Q: The target is the PqqD family protein from Ignicoccus.
Target sequence: MLRAEGEVIRVEGNKALLRKGKRKFEMGLGALLLWEAFKEGATVEEVRAQIIALTGMSRDEAERIVHEFVSIGMKSGLIVAPSP
Starting binder: SEEERREKIKKGVREIFKTEEKIYKKLLASSGGSSSFSPFSFYYPSGGSESLYDLSDEAMESLKELYAKVKGIPVEEVSAYDVIKFLVSLFMN

In silico complex, binder last:
């Protein structure tokens, strides 16, 4: 189970500005979509399935995109694995 | 038709991800320096290829028009964030 943390300050053009504590983050709209998909808590498998259903992309491509996003998000603190 | 609507959504979101991937790859390549970096700090290419944003803008505008029609509001009142939240909500039910 993973959860998105932070808040969206604004969305302008093709990018979003987010904040978590003192840190600010800028991301594209695809990354924002993935971040929002984890907002209420989700597994990687659930979000991958949602992306496939939404876009019709292959399972392999969806897995790569979600894995890359989650890897970067967890390193930055915008995606966390909360304890039970 | 509903099938045309669903295909427009699929196409639009695929274009958003393709544009995001291109921007991410350019950002990663241009930062070939030594230090680590967070792609979430900067997701747009420096020096700007306006054509990449134009492709994403067209997809987003098409999605905004669909959202506006569904909600019965003027398209100029629709934000990109409204569209993103709408797309996520389609799969939470």
């Amino acid at each position: 189970m993973l959860r998105a943390e932070g808040e969206v300050i604004r969305v302008e053009g093709n990018k979003a500005l987010l904040r978590k504590g003192k840190r600010k983050f800028e991301m594209g709209l695809g990354a924002l979509l993935l971040w929002e998909a984890f907002k209420e808590g989700a597994t990687v498998e659930e979000v991958r399935a949602q992306i496939i259903a939404l876009t019709g992309m292959s399972r392999d491509e969806a897995e790569r995109i979600v894995h890359e996003f989650v890897s970067i998000g967890m390193k930055s603190g915008l995606i966390v694995a909360p304890s039970p | 038709s509903e099938e045309e609507r669903r295909e427009k959504i699929k196409k639009g979101v695929r274009e958003i991800f393709k544009t995001e991937e291109k921007i991410y790859k350019k950002l990663l390549a241009s930062s070939g320096g030594s230090s680590s970096f967070s792609p979430f700090s900067f997701y747009y290419p420096s020096g700007g290829s306006e054509s990449l944003y134009d492709l994403s803008d067209e997809a987003m505008e098409s999605l905004k028009e669909l959202y506006a029609k569904v909600k019965g509001i003027p398209v100029e009142e629709v934000s990109a964030y409204d569209v993103i939240k709408f797309l996520v909500s389609l799969f939470m039910n």
Every structure and every binding effect discussed here is a computed prediction, not a measurement. The first step combines p.Tyr53Phe + p.Ile84Leu + p.Phe91Val, one substitution in the binder's second helix and two in its third. How does the set fare?

A: It is predicted to impair binding, so the starting design stays the incumbent. In that design, Tyr53 packs on the target's Asn14 and hydrogen-bonds to it through its own backbone, Ile84 packs on the target's Leu32 and Leu33, and Phe91 covers Gln50 and Leu54. With all three changed, the model finds no placement it trusts. Valine is much smaller than phenylalanine, so lost coverage at position 91 may contribute, but the three effects cannot be separated.

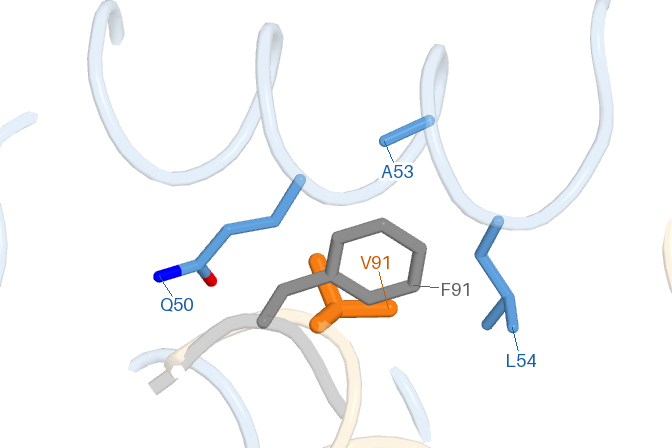
Close-up of p.Phe91Val with the target's Gln50, Ala53 and Leu54; the old side chain is gray, the new one orange and the target's residues blue. These views use one predicted model apiece and draw its polar contacts as dashes; the discussion ignores those that don't recur across predictions.

Q: Next comes p.Val13Ile + p.Val88Ile + p.Asn93Gln: a first-helix position, a third-helix position and one near the end of the chain. What happens?

A: Predicted affinity falls, and the incumbent is unchanged. Val13 had packed on the target's Leu54 and Thr55, and Val88 on its Glu36, while Asn93 had no lasting contact. The variant's position on the target is left unresolved. Isoleucine is bulkier than valine, so crowding is a possible cause, though the set does not show where.

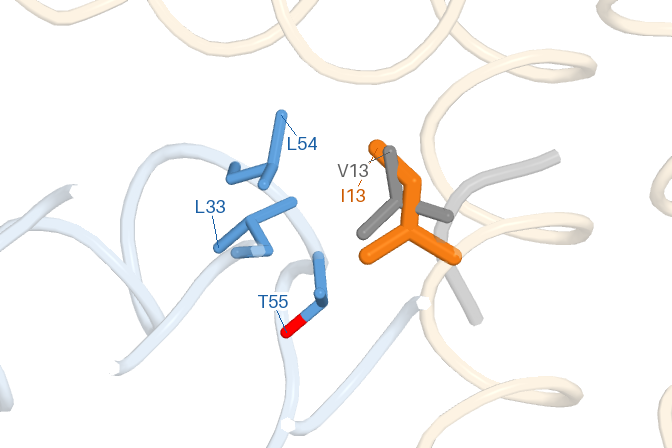
Close-up of p.Val13Ile with the target's Leu33, Leu54 and Thr55.

Q: The following step is a single substitution in the third helix, p.Tyr81Phe. Does the ring alone suffice?

A: Apparently not: the variant is less likely to bind, by the model, and is not kept. Tyr81 packs on the target's Val8, Val11, Leu32 and Glu36, and also hydrogen-bonds to Glu36. Phenylalanine keeps the aromatic ring but lacks the hydroxyl, so losing that hydrogen bond is the likely cost. No dependable pose is available to confirm it.

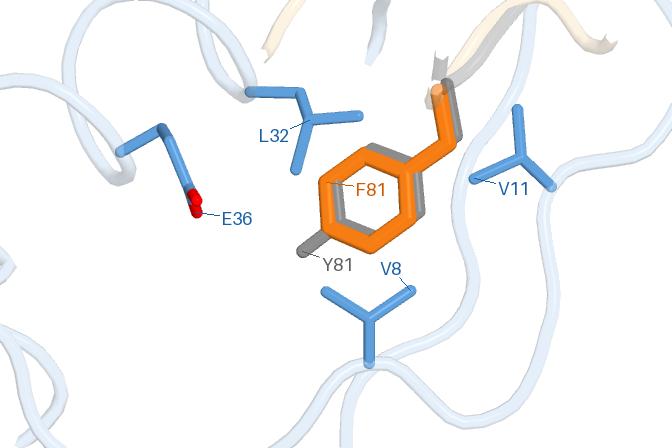
Close-up of p.Tyr81Phe with the target's Val8, Val11, Leu32 and Glu36.

Q: Now p.Asn93Gln is tried by itself. What does it do?

A: It is predicted to be neutral, and the incumbent stays. Neither asparagine nor glutamine holds a steady contact with the target here, which fits the absence of an effect. It also suggests that the trouble in the earlier set came from the isoleucines at 13 and 88, singly or together.

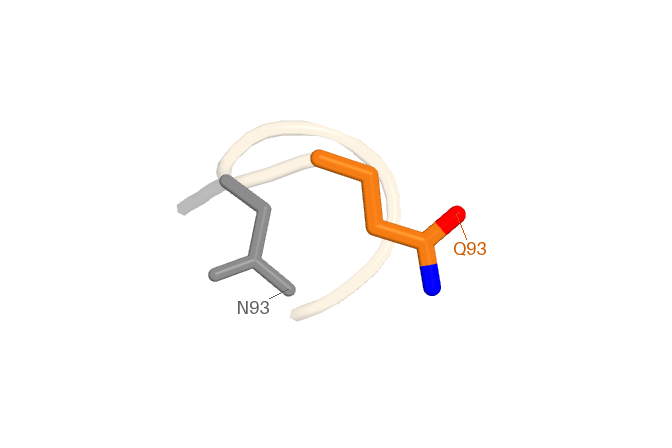
Close-up of p.Asn93Gln, with no target residue close enough to be drawn.

Q: The next set is p.Glu20Asp + p.Glu21Asp + p.Leu87Lys. Two acids in the first helix are shortened, and a third-helix leucine becomes charged. The result?

A: The set is predicted to be deleterious and is dropped. Glu20 had packed on the target's Gly28 and Gly30, Glu21 had sat near the like-charged Glu61, and Leu87 had packed on Leu33. None of these contacts can be traced in the variant, whose pose is uncertain. A lysine charge probably suits the neighborhood of Leu33 poorly, but the shortened acids may share the blame.

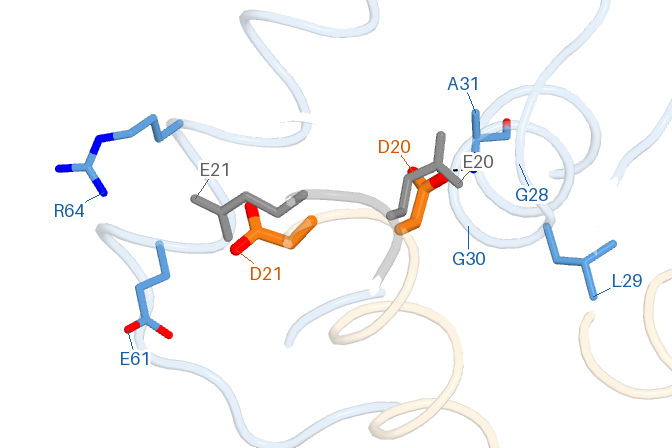
Close-up of p.Glu20Asp and p.Glu21Asp with the target's Gly28, Leu29, Gly30, Ala31, Glu61 and Arg64.

Q: The next step joins a loop position to two in the third helix: p.Phe40His + p.Tyr81Lys + p.Leu87Ile. How does it compare?

A: Predicted affinity falls again, and the incumbent remains. Phe40 had rested against the target's Met27, Phe69, Ile72, Gly73 and Leu78, a largely nonpolar surface. Tyr81 had its packing and its hydrogen bond to Glu36, and Leu87 its contact with Leu33. The model cannot settle the variant on the target. More polar side chains at 40 and 81 plausibly fit these surroundings less well, though no single change is isolated.

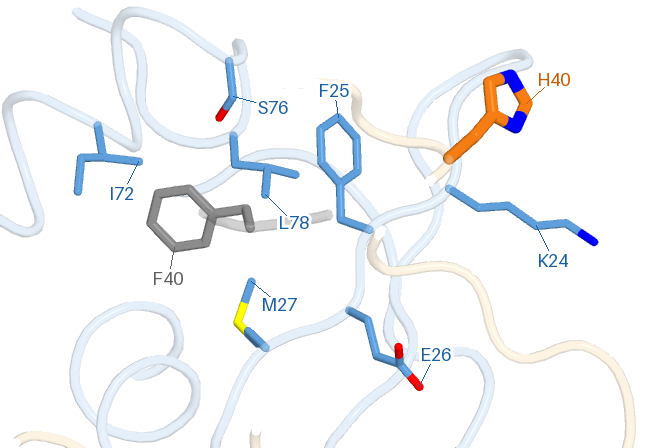
Close-up of p.Phe40His, laid onto the earlier design's pose, with the target's Lys24, Phe25, Glu26, Met27, Ile72, Ser76 and Leu78.

Q: A lone substitution in the second helix follows, p.Ser56Ile. What does the larger side chain do?

A: It is predicted to improve binding by a large margin and becomes the new incumbent. Ser56 had only grazed the target's Asn14, whereas Ile56 packs against it. Elsewhere, the binder's Phe17 gains contact with the target's Leu33 and Met60 gains Leu29, while Tyr43 gives up Met27. The likely benefit is the greater size and nonpolar surface of isoleucine. Because this change stands alone, the gain belongs to it.

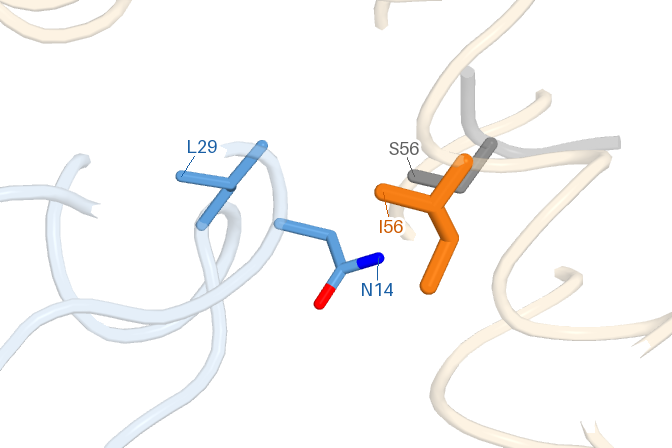
Close-up of p.Ser56Ile with the target's Asn14 and Leu29.

Q: With Ile56 in place, the next set is p.Arg14Leu + p.Glu20Gln in the first helix, plus p.Ser38Thr in a loop. Does it help?

A: The combination is less likely to bind, by the model, and is not carried forward. Arg14's side chain had hydrogen-bonded to the backbone of the target's Thr55 and Gly56 while packing on Thr55; Leu14 packs on Thr55 and Met57 instead. Gln20 keeps glutamate's contacts, and position 38 has none before or after. Binder Met92 gains Ala37 and Gln50, but Asp57 loses its hydrogen bond to Asn14, Met60 loses Leu29 and Phe91 loses Gln50. These mixed changes do not clearly explain the result.

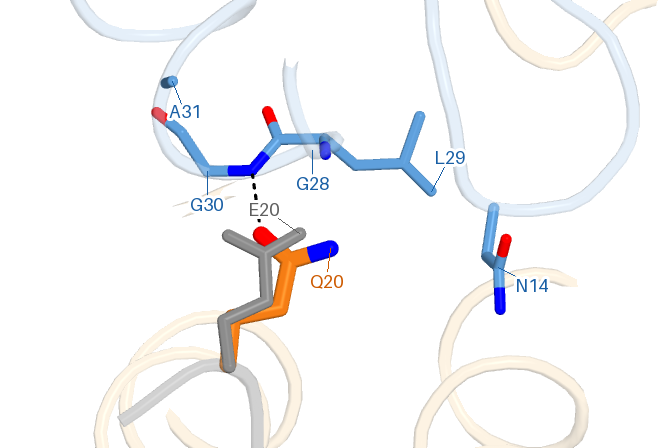
Close-up of p.Glu20Gln with the target's Asn14, Gly28, Leu29, Gly30 and Ala31.

Q: Three aromatic positions change at once in p.Phe17Arg + p.Tyr81Val + p.Phe91Asp. What is the prediction?

A: Binding is predicted to be strongly impaired, so the incumbent holds. Phe17 sits among the target's Gly30, Leu33, Leu34, Ile51, Thr55 and Ile65. Tyr81 covers Val8, Val11, Leu32 and Glu36, with a hydrogen bond to the last, and Phe91 packs on Gln50, Ala53 and Leu54. No convincing pose replaces this arrangement. Putting charges at 17 and 91, against mostly nonpolar surfaces, is a likely problem, although the three changes are not tested apart.

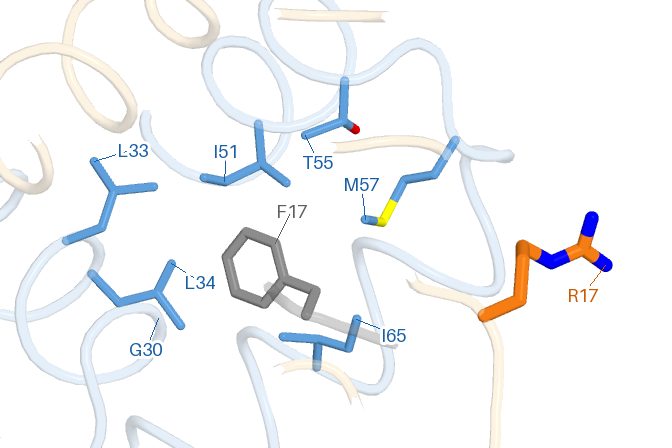
Close-up of p.Phe17Arg, laid onto the earlier design's pose, with the target's Gly30, Leu33, Leu34, Ile51, Thr55, Met57 and Ile65.

Q: Next is p.Ile16Phe + p.Phe40Asn + p.Tyr81Gln, spanning the first helix, a loop and the third helix. Where does it land?

A: Far below the incumbent in predicted affinity, and it is discarded. Ile16 had packed on the target's Leu29, Phe40 on Ala31 and Phe69, and Tyr81 on its usual patch around Glu36. The variant has no reliable placement. Two aromatic rings give way to polar amides, which probably costs nonpolar coverage; how much the bulkier Phe16 adds is unknown.

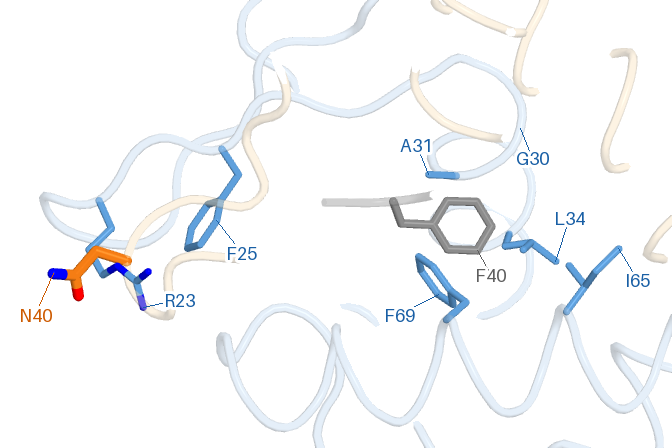
Close-up of p.Phe40Asn, laid onto the earlier design's pose, with the target's Arg23, Phe25, Gly30, Ala31, Leu34, Ile65 and Phe69.

Q: A single charge reversal in the first helix comes next, p.Lys22Glu. Does it matter?

A: Hardly: no meaningful change is predicted, and the incumbent stays. Neither lysine nor glutamate at 22 keeps a steady contact with the target, so a small effect is unsurprising. Binder Phe17 picks up the target's Met57, without a visible benefit overall.

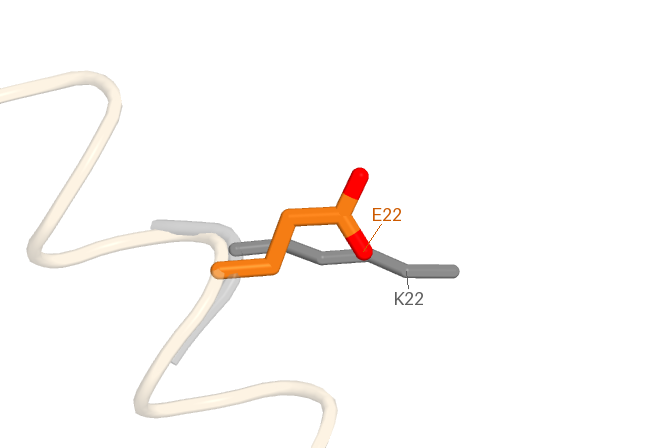
Close-up of p.Lys22Glu, with no target residue close enough to be drawn.

Q: One position earlier, p.Glu21Val removes a charge. What follows?

A: The substitution is predicted to be deleterious and is not kept. Glu21 lies near the target's like-charged Glu61 but also forms a salt bridge with its Arg64. Val21 merely brushes Thr55, the binder's pose shifts, and Phe17 loses Leu33. The lost salt bridge probably outweighs any relief from the nearby like charge.

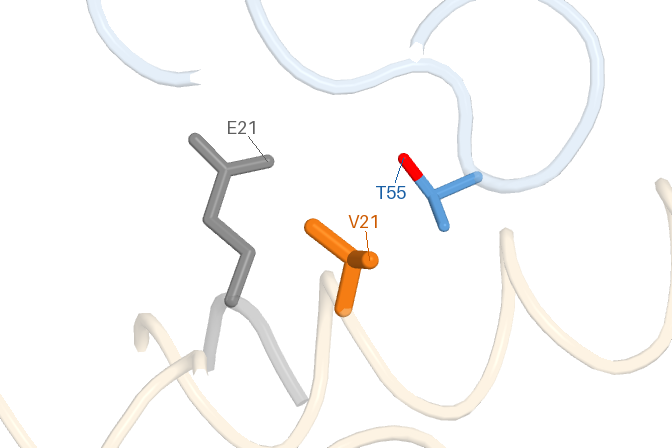
Close-up of p.Glu21Val, with the old binder laid onto the new pose and the target's Thr55 drawn.

Q: The next set is p.Val13Ile + p.Arg14Glu in the first helix with p.Ile56Leu in the second. How does it do?

A: Predicted affinity declines, leaving the incumbent in place. Ile13 and Glu14 keep only marginal contact around the target's Ala53 and Leu54, where Val13 had packed on Leu54 and Thr55 and Arg14 had hydrogen-bonded to the backbone of Thr55 and Gly56. Leu56 leaves Asn14 for Leu29 and Leu33. The pose shifts: Phe17 trades Gly30 for Leu54, Lys10 loses Thr55 and Ile16 loses Leu29, while Ser51 gains a hydrogen bond to Glu61 and Leu52 gains Leu34. Weaker first-helix contact may explain the decline, but no one substitution can be blamed.

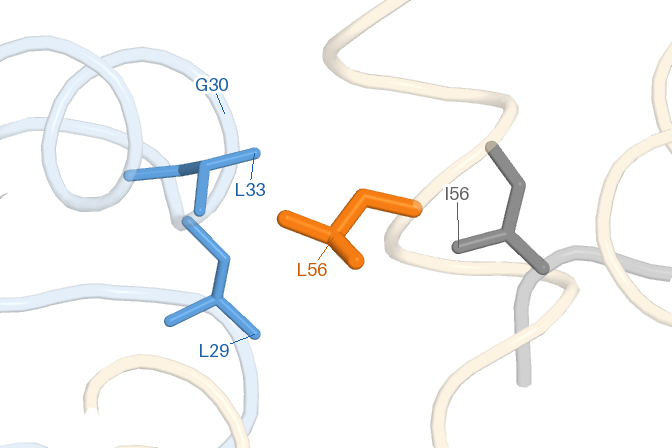
Close-up of p.Ile56Leu, with the old binder laid onto the new pose and the target's Leu29, Gly30 and Leu33 drawn.

Q: p.Arg14Leu returns in new company: p.Arg14Leu + p.Gly47Ala + p.Leu66Ile, the last two in a loop and the second helix. Does the company change anything?

A: This set is predicted to be beneficial, and all three substitutions enter the new incumbent. Leu14 gives up arginine's hydrogen bonds to the backbone of Thr55 and Gly56, keeps its packing on Thr55 and adds the target's Met57, which Phe17 now touches too. Positions 47 and 66 have no steady target contact before or after. Nonpolar leucine plausibly suits Met57, but it made the same contacts in the earlier losing set, so the gain cannot be assigned to it alone.

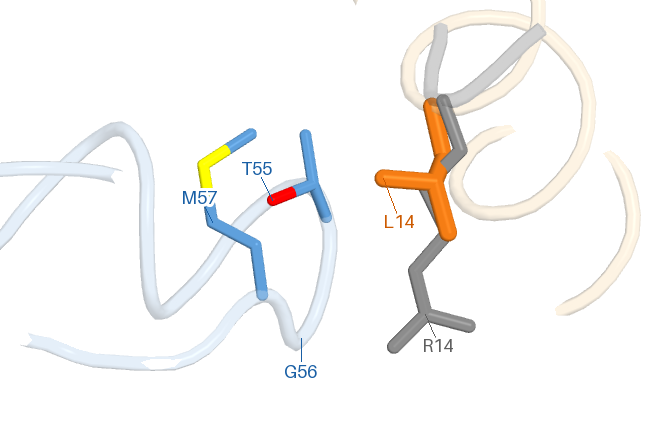
Close-up of p.Arg14Leu with the target's Thr55, Gly56 and Met57.

Q: Now p.Phe17His + p.Tyr43Leu + p.Val88Leu, touching the first helix, a loop and the third helix. What is the outcome?

A: Binding is predicted to suffer badly, and the set is rejected. Phe17 had packed on the target's Gly30, Leu33, Leu34, Ile51, Thr55, Met57 and Ile65. Tyr43 had only skimmed Glu26, and Val88 had packed on Glu36 and Ala37. The variant yields no trustworthy pose. Histidine is more polar than phenylalanine and probably suits that largely nonpolar pocket less, though the other two changes may add to the loss.

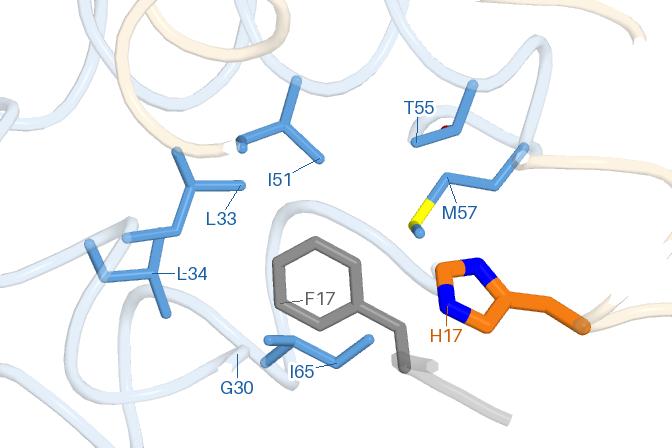
Close-up of p.Phe17His, laid onto the earlier design's pose, with the target's Gly30, Leu33, Leu34, Ile51, Thr55, Met57 and Ile65.

Q: A gentler-looking set adds one hydroxyl and removes another: p.Phe17Tyr + p.Tyr43Phe, with p.Asp57Asn in the second helix. Is it tolerated?

A: No, the model puts it far behind the incumbent, which stays. Phe17 has the same mostly nonpolar surroundings as before, Tyr43 barely meets Glu26, and Asp57 packs on the target's Asn14 and hydrogen-bonds to it. The variant's binding mode is undetermined. A polar hydroxyl at 17 may be unwelcome there, but the altered Asp57 contact could also matter.

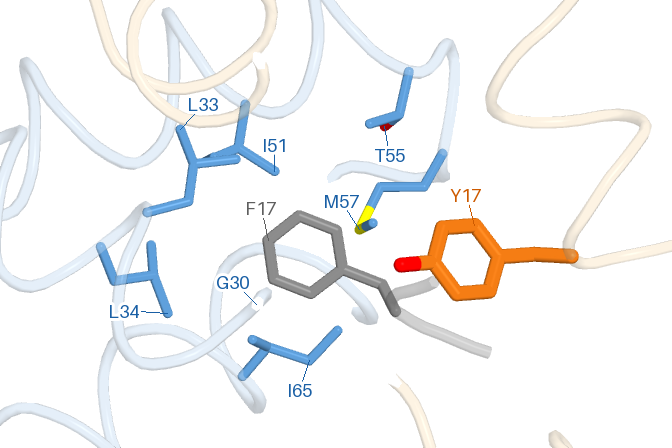
Close-up of p.Phe17Tyr, laid onto the earlier design's pose, with the target's Gly30, Leu33, Leu34, Ile51, Thr55, Met57 and Ile65.

Q: Glu20 in the first helix is now cut back on its own, as p.Glu20Ala. How much does that side chain matter?

A: A great deal, it seems: predicted affinity drops sharply, and glutamate is retained. Its side chain hydrogen-bonds to the backbone of the target's Leu29 and Gly30 and packs on Gly28 and Leu29. Ala20 has no steady contact, and the pose shifts. Lys10 loses Thr55, and Val13 loses both Leu54 and Thr55, despite new contacts from Phe17 to Leu54 and from Leu52 to Leu34 and Met57. Alanine cannot make glutamate's side-chain hydrogen bonds, which is the likely reason.

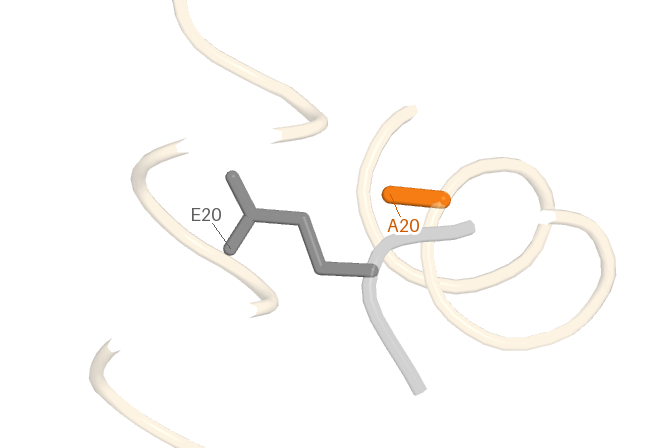
Close-up of p.Glu20Ala, with the old binder laid onto the new pose and no target residue close enough to be drawn.

Q: Next, p.Pro39Met in a loop joins p.Asp57Ser and p.Tyr81Trp in the second and third helices. Better or worse?

A: Neither: the set is predicted to be neutral, so the incumbent is kept. Met39 loses proline's packing on the target's Ile72, Ser57 only skims Gly13 and Asn14 without aspartate's hydrogen bond, and Ile84 loses Glu36. Trp81 still packs on Val8, Val11, Leu32 and Glu36, but without tyrosine's hydrogen bond. Tryptophan's large aromatic surface may offset that loss, although the combined result cannot prove it.

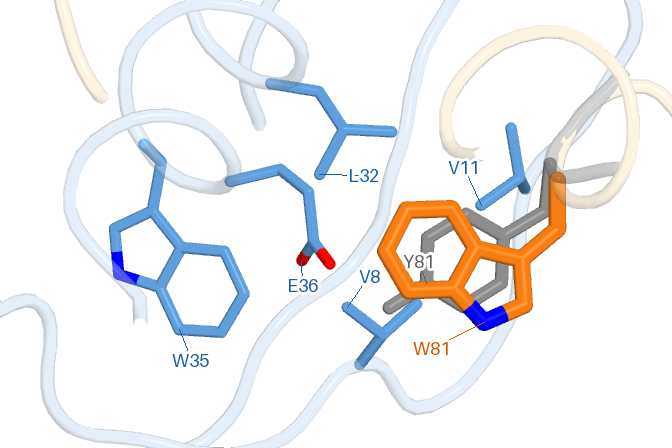
Close-up of p.Tyr81Trp with the target's Val8, Val11, Leu32, Trp35 and Glu36.

Q: Three serines change in p.Ser30Leu + p.Ser51Pro + p.Ser89Arg, one in each helix. What comes of it?

A: The set is more likely to bind, by the model, and all three substitutions are carried into the new incumbent. None of these positions has a steady target contact, before or after. The visible changes lie elsewhere: binder Phe40 gains the target's Gly30, Leu34 and Ile65, while Val13 loses Leu54, Leu14 loses Met57 and Phe17 loses Leu33. Wider nonpolar contact by Phe40 may help, but how the serine changes produce it is unclear.

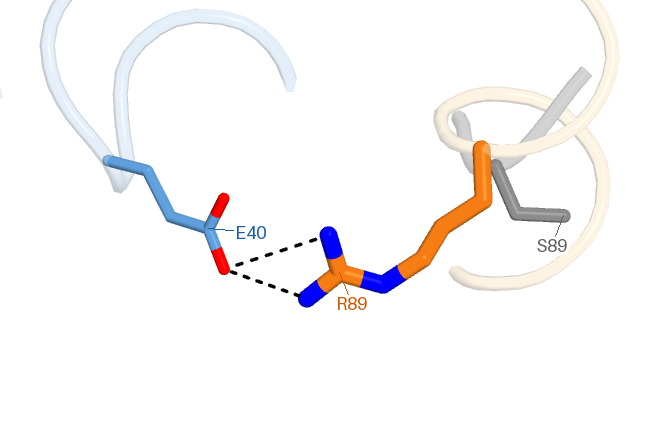
Close-up of p.Ser89Arg with the target's Glu40.

Q: Which design finishes as the best?

A: This last incumbent does, with a predicted affinity far above the starting design's. It carries p.Arg14Leu + p.Ser30Leu + p.Gly47Ala + p.Ser51Pro + p.Ser56Ile + p.Leu66Ile + p.Ser89Arg.
Final binder: SEEERREKIKKGVLEIFKTEEKIYKKLLALSGGSSSFSPFSFYYPSAGSEPLYDLIDEAMESLKEIYAKVKGIPVEEVSAYDVIKFLVRLFMN

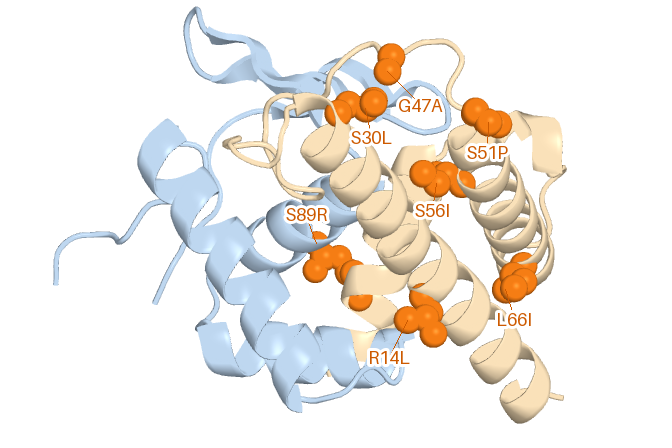
The whole final complex, with the target in pale blue, the binder in pale orange and the side chains that differ from the start shown as orange spheres.

Q: What, then, does this target want from a binder?

A: The predictions favor nonpolar aromatic side chains at binder positions 17 and 40, facing target residues such as Gly30, Leu34 and Ile65. Arginine, histidine and tyrosine at 17, and histidine and asparagine at 40, all appear in losing sets, though never alone. Position 81 favors a large aromatic that covers Val8, Val11, Leu32 and Glu36. Tyrosine beats phenylalanine in a direct comparison, and tryptophan is tolerated in a neutral set.

In the first helix, the predictions favor keeping both acids. Glu20 holds the backbone of Leu29 and Gly30, and Glu21 pairs with Arg64; alanine at 20 and valine at 21 each do harm alone. At 56, isoleucine against Asn14 is the clearest single gain over serine, while leucine there appears only in a losing set. Leucine at 14 remains unsettled, having featured in both a losing and a winning set.

Along the third helix, Ile84, Leu87, Val88 and Phe91 form a nonpolar face toward Leu33, Glu36 and Leu54. The predictions advise against charges at 87 and 91 and urge caution even with similar-looking swaps, since each one tried came in a losing set. Positions 22 and 93 tolerate the single changes tested. Finally, positions without target contact can still matter: the set at 30, 51 and 89 is predicted to help, for reasons the contacts only partly reveal.